The target, an oxidoreductase from Geodermatophilaceae or possibly one domain of it: MTSELATLRLRPAVHTHDVQDGRVRRHPQSHFLDFLIDGVSLVSTAHEQDNLVTDLNRDWVPDAVAPAVETLLGRRASPDLDAGRVPLLVCGSCGDLACGAVTAKLDVGTKEVTWSEFRWENGYEGPEPIDSLPDQVRFDRAQYEAELADAVHRVATLPESEPRFLERPRRGRHLRWPWKPRKD

The starting design, a 65-residue minibinder: MRRRRREVLKLQIAFYKPEEPPYVIEKYVPEEKLDDVFERLKNSPQTKKFPDADVVIYIVGRVLR

A model of the two together, with the target as the first chain:
Amino acid sequence: MTSELATLRLRPAVHTHDVQDGRVRRHPQSHFLDFLIDGVSLVSTAHEQDNLVTDLNRDWVPDAVAPAVETLLGRRASPDLDAGRVPLLVCGSCGDLACGAVTAKLDVGTKEVTWSEFRWENGYEGPEPIDSLPDQVRFDRAQYEAELADAVHRVATLPESEPRFLERPRRGRHLRWPWKPRKD
Amino acid sequence: MRRRRREVLKLQIAFYKPEEPPYVIEKYVPEEKLDDVFERLKNSPQTKKFPDADVVIYIVGRVLR
């Protein structure tokens, strides 16, 4: 069974957070570019958790988006993943792969780019396959790269995130960081 | 087949800056990996965004993820 080439599109999408901000329940929004595979949203298809987003995300620090694009182009390794794997979806609350990620093996060939071996990973448990995704997706390389070429700019033009919390967190058991992060 | 969910801690991580509302994110981690949170936070984009912030981690509950 030979699959036809799929078309990758990036589509603006909204992540609606559900947070308890003091005594008030709020639904602040953040914005990202979802992956559409033949017009079908990856976020909608691979909902291993309710809060998955891509790294093409206006809610990240601006300097994080360009490396994410380079990773999807096969030009940068993902240090938290096995060689050749890339994150496609990550936790929208924190952006940390350790909270959970949908990953795939990326192969950039001469004329095609392939996403295969889709897995759920979180850095603490063994990877698991994702039943709702195919064994592989093949893209025309030129189309794939063209769609990603302007992604950093497209993310920068998305609306800014609404603040998630306006109140101090409620008192409770807490751990204080013993030293400040480095500035460099 | 859907993956098996497991019990994890729900954290709120607050970045306190003078004269501003705190920047807070939520993070989920198995209890046995709580110490890894500090190490991952050192180099996180959020920490780099607020390099002078005082950081406090609150354990706010347990959930299935």

The starting binder's second strand and helix faced the target around C94 and D96, and the loop after that helix reached target V61. Its third strand paired with the target backbone between R173 and W177. All structures and outcomes here were computed, so they are predictions of binding and not measurements. Each variant carried two binder substitutions and was compared with the parent sequence, the best design up to that point.

The first variant changed R to Y at position 40 and K to E at position 49. Binder R40 had formed salt bridges with target D80 and D96, while K49 lay against target V61. The predicted effect was to weaken binding. The model could not place this variant reliably, so its contacts are unknown. Removing positive charge from an acidic site is a plausible cause.

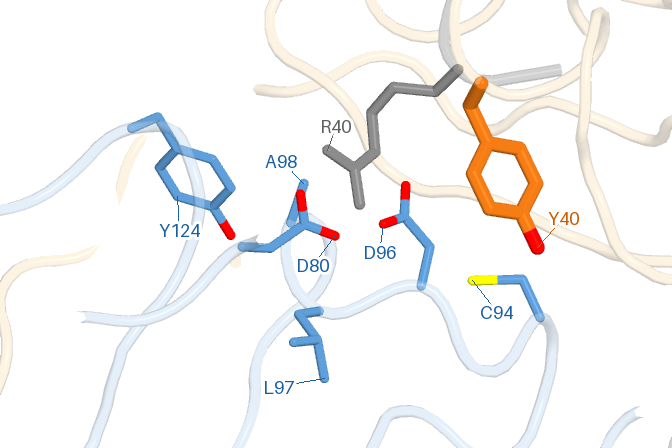
R to Y at position 40 near target D80, D96 and A98, with the old side chain gray, the new one orange and target residues blue. Only one of the repeated predictions is pictured each time, with dashes for its possible hydrogen bonds; some don't hold up in repeat predictions, and the text doesn't count them.

Next came Y to F at position 58 and R to L at position 65. Y58, in the third strand, had rested on target P169 and H174, and the terminal R65 hydrogen-bonded to target Q49 and N51. As a result, predicted affinity fell. F58 kept the same neighbors, but L65 only grazed Q49. Both substitutions removed polar groups, and either could have been responsible.

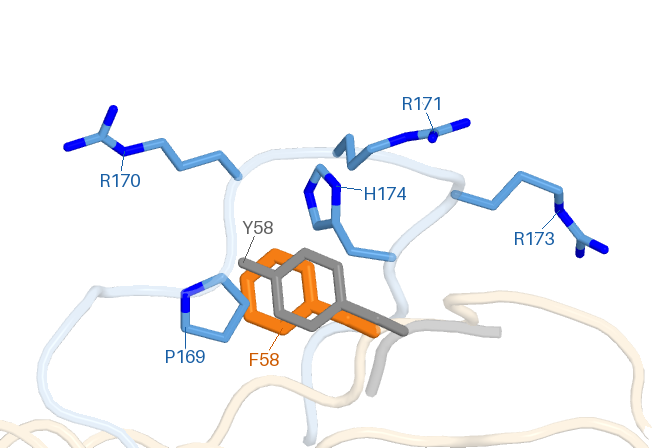
Y to F at position 58, with target P169 and H174.

Another variant combined A to S at position 53 with I to W at position 57. A53 had no lasting target contact, and I57 shared a backbone hydrogen bond with target L175. Modelled affinity was compromised. W57 kept that bond and leaned on L175, but binder V24 and E26 lost touch with target P169 and F165, respectively. The bulky ring may have shifted the binder's sheet.

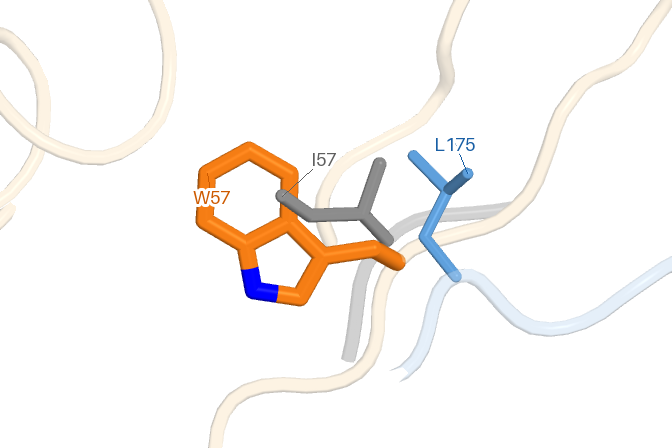
I to W at position 57, with target L175.

Y to F at position 58 was then paired with D to E at position 36. Y58 had touched target P169 and H174, while D36 sat off the interface. Predicted binding dropped. F58 again kept its neighbors, though binder R40 left target A98 and R65 lost its bond to target N51. Two losses sharing F58 suggest that the ring did better with its hydroxyl, although neither isolated it.

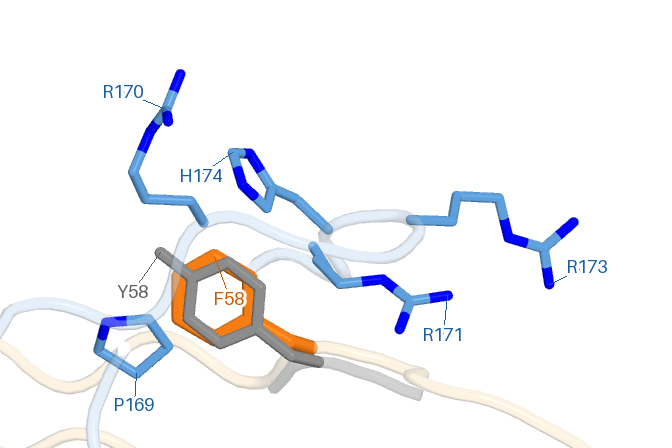
Y to F at position 58, with target P169, R170 and H174.

N to D at position 43 arrived with K to R at position 48. Neither old residue had held a steady contact with the target. In short, the prediction was much better binding. D43 stayed clear, while R48 lay against target V61 and formed a salt bridge with D63, probably helped by arginine's longer reach. Binder P21 and P22 also settled onto target F165 and L166 as Q12, A14 and Y16 let go, so the gain may reflect a wider repositioning. Both substitutions entered the parent sequence.

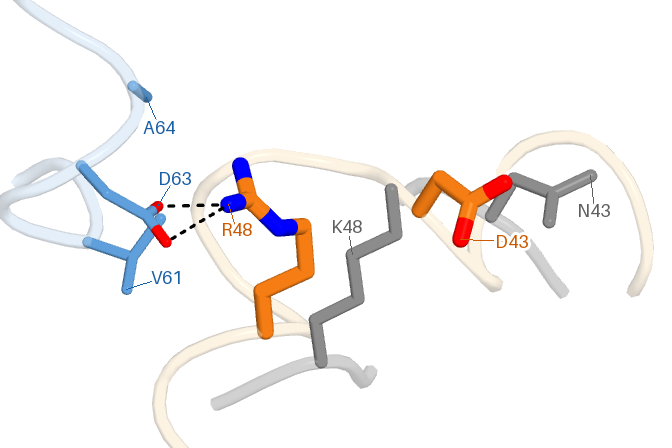
K to R at position 48 and N to D at position 43, with target V61, D63 and A64.

The following variant changed R to K at position 5 and P to K at position 45. R5 had no regular partner, whereas P45 rested on target W60 and G95 and bonded to the V61 backbone. Relative to the parent sequence, computed binding deteriorated sharply. K45 kept those contacts and added a salt bridge to target D55 and a hydrogen bond to the G95 backbone. However, binder P21 and P22 lost their hold on target F165 and L166, which may have outweighed the local gains.

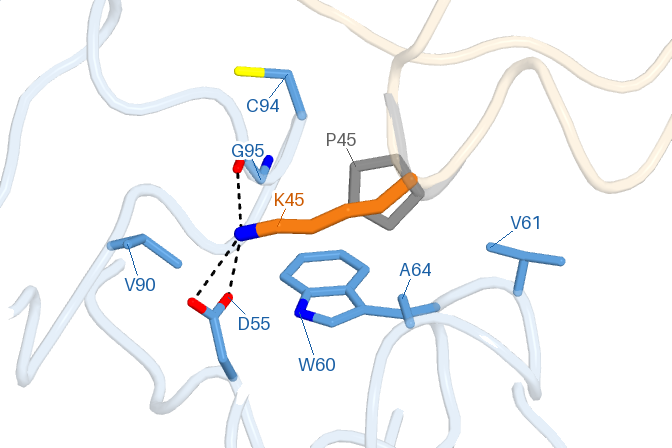
P to K at position 45, with target D55, W60, V61 and G95.

Q to R at position 46 was tested with I to V at position 57. Q46 had nestled against target W60 and C94, hydrogen-bonding to D59 and the S93 backbone, and I57 had touched target L175. Together they were predicted to weaken binding greatly. V57 preserved its contacts. R46 made a salt bridge with D59 but also came close to target R164, so repulsion between the arginines may have hurt.

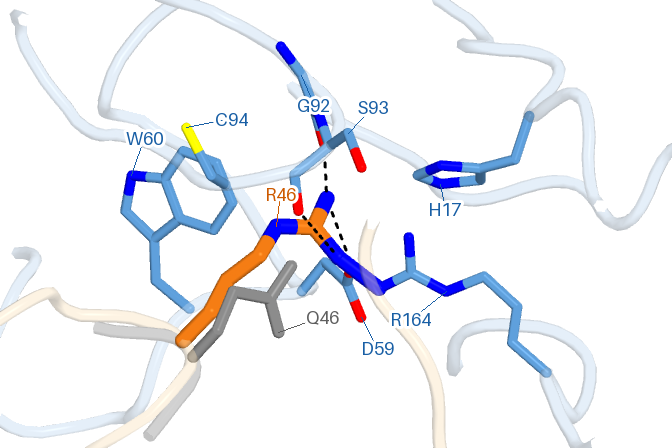
Q to R at position 46, with target D59, W60, S93 and R164.

V to A at position 37 was then combined with P to K at position 45. V37, in the helix, had no steady target contact, and P45 sat against target W60, V61 and G95. Predicted affinity rose as a result. A37 remained off the interface, and K45 again reached target D55, A64 and the G95 backbone. This time binder P21 and P22 stayed in place. Lysine seems to suit this acidic spot, but its benefit evidently depended on the accompanying substitution. This variant became the parent sequence.

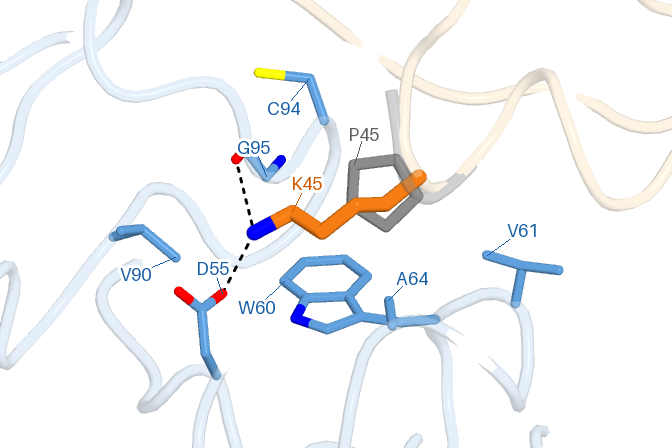
P to K at position 45, with target D55, W60, A64 and G95.

R to K at position 5 returned alongside F to L at position 38. In this parent sequence, neither old residue touched the target consistently. Modelled affinity was essentially unaltered. K5 made no lasting contact, and L38 just brushed target L175 and W177. K5 was tolerated here, which makes the earlier sharp loss hard to blame on it alone.

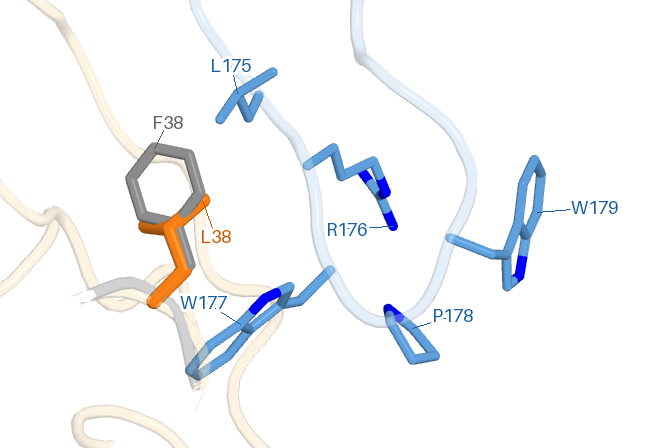
F to L at position 38, with target L175 and W177.

The next pair was R to D at position 2 and Q to D at position 12. R2 had formed a salt bridge with target D131, and Q12 had skimmed target Q20, L166 and R170. Computed binding stayed about level. D2 gave up its bridge while D12 made one with R170, so the effects may have cancelled, or both may have been small.

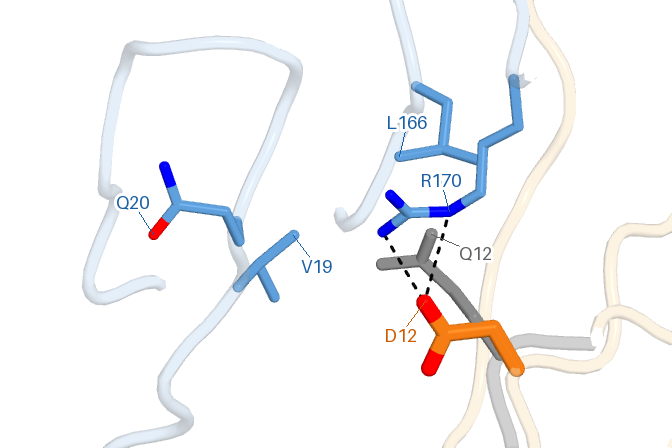
Q to D at position 12, with target Q20, L166 and R170.

Within the helix, L to R at position 34 accompanied K to I at position 42. L34 no longer had a steady partner, while K42 lay against target W179. The forecast was worse binding. R34 found no partner, and I42 touched W177 instead of W179. A long, positively charged side chain can lie favorably along a tryptophan ring, which the short, branched isoleucine may have been unable to match.

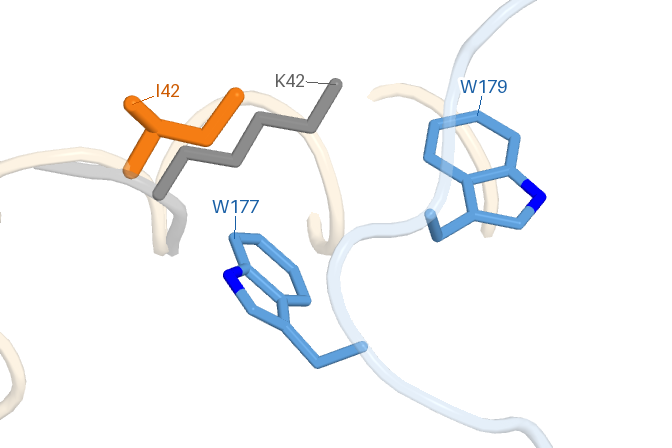
K to I at position 42, with target W177 and W179.

Y to F at position 16 came with I to N at position 25. Y16 had only glanced off target P169, and I25 sat against target C94. Against the parent sequence, predicted binding deteriorated severely. F16 met target R168, while N25 left C94 and hydrogen-bonded to R164 and the S93 backbone. Those polar bonds probably failed to replace the nonpolar contact with the cysteine.

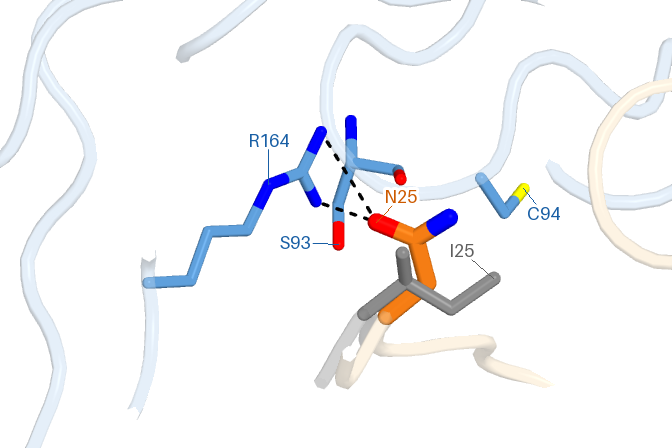
I to N at position 25, with target S93, C94 and R164.

In the third strand, V to A at position 56 joined Y to M at position 58. V56 had lightly touched target L175, and Y58 by now rested on target R170. The pair was predicted to leave binding much as it was. A56 grazed target H174 and R176, and M58 lay against H174. A hydroxyl at position 58 was therefore not essential in this setting, perhaps because flexible methionine could find its own fit.

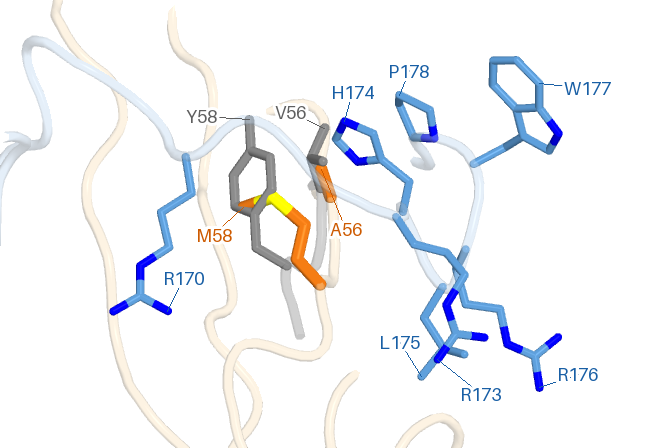
Y to M at position 58 and V to A at position 56, with target R170, H174, L175 and R176.

Another variant made V to M at position 24 and D to E at position 35. V24 had contacted target R164 and L166 and bonded to the R164 backbone, while D35 was off the interface. Affinity was, by the prediction, neither gained nor lost. M24 kept the backbone bond and the L166 contact and reached target V19. The backbone pairing may matter more here than the size of the side chain.

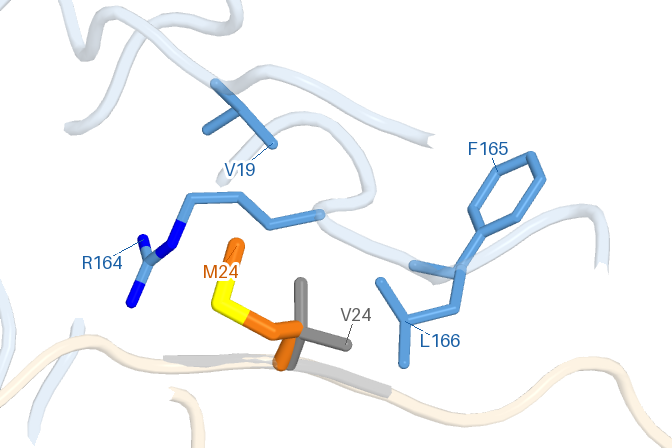
V to M at position 24, with target V19, R164 and L166.

Q to S at position 12 was paired with K to Q at position 45. Q12 had made only faint contacts, whereas K45 bridged to target D55 and bonded to the V61 and G95 backbones. Expected affinity was reduced. S12 had no steady partner, and Q45 held on to target W60 and V61 but lost D55 and G95. Neighboring binder Q46 also lost its bonds to target D59 and S93. In this parent sequence, the lysine probably helped seat the whole loop.

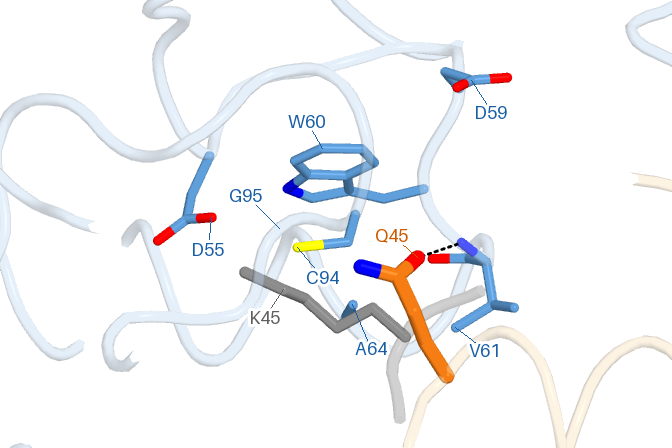
K to Q at position 45, with target D55, W60, V61 and G95.

I to V at position 25 was combined with K to I at position 42. I25 had rested on target C94, and K42 on target W179. Predicted binding dropped steeply. V25 still touched C94, but I42 had no stable contact, and binder V8, K49 and V60 slipped from target Y124, W60 and R170, respectively. Every variant altering position 25 or 42 had lost ground, suggesting that both needed a close fit, though neither was changed alone.

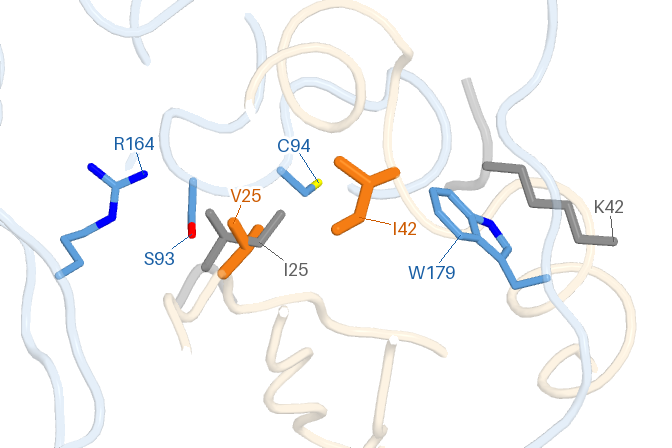
I to V at position 25 and K to I at position 42, with target C94 and W179.

The best design carried V to A at position 37, N to D at position 43, P to K at position 45 and K to R at position 48. It had a confidently modelled interface and far better predicted binding than the start.

Its sequence: MRRRRREVLKLQIAFYKPEEPPYVIEKYVPEEKLDDAFERLKDSKQTRKFPDADVVIYIVGRVLR

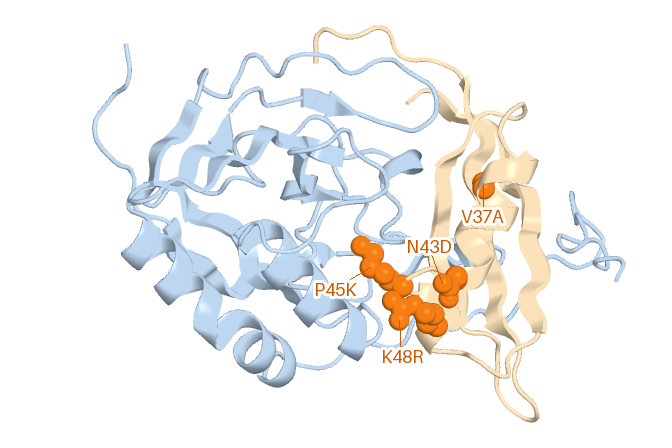
The final complex, with the target pale blue, the binder pale orange and side chains that differ from the start as orange spheres.

For this target, the predictions favor positive binder side chains aimed at its acidic residues: R48 at D63, K27 at D96, R40 at D80 and D96, and K45 at D55, though K45 helped only in the company of A37. They favor a neutral, hydrogen-bonding Q46 between target D59 and S93, a full-sized nonpolar I25 against target C94, and a long K42 along target W179. The binder's backbone pairing with target R164 and L166, through positions 24 and 22, also appears worth preserving.

Binder positions 2, 12, 24, 35, 38 and 56 accepted substitutions with little predicted change. The predictions argue against removing the positive charges at positions 40 and 49 together, placing arginine at position 46 near target R164, or shortening the side chains at positions 25 and 42. Phenylalanine at position 58 and either replacement of I57 also appeared only in weaker predictions. Because substitutions came in pairs, each of these preferences remains an inference.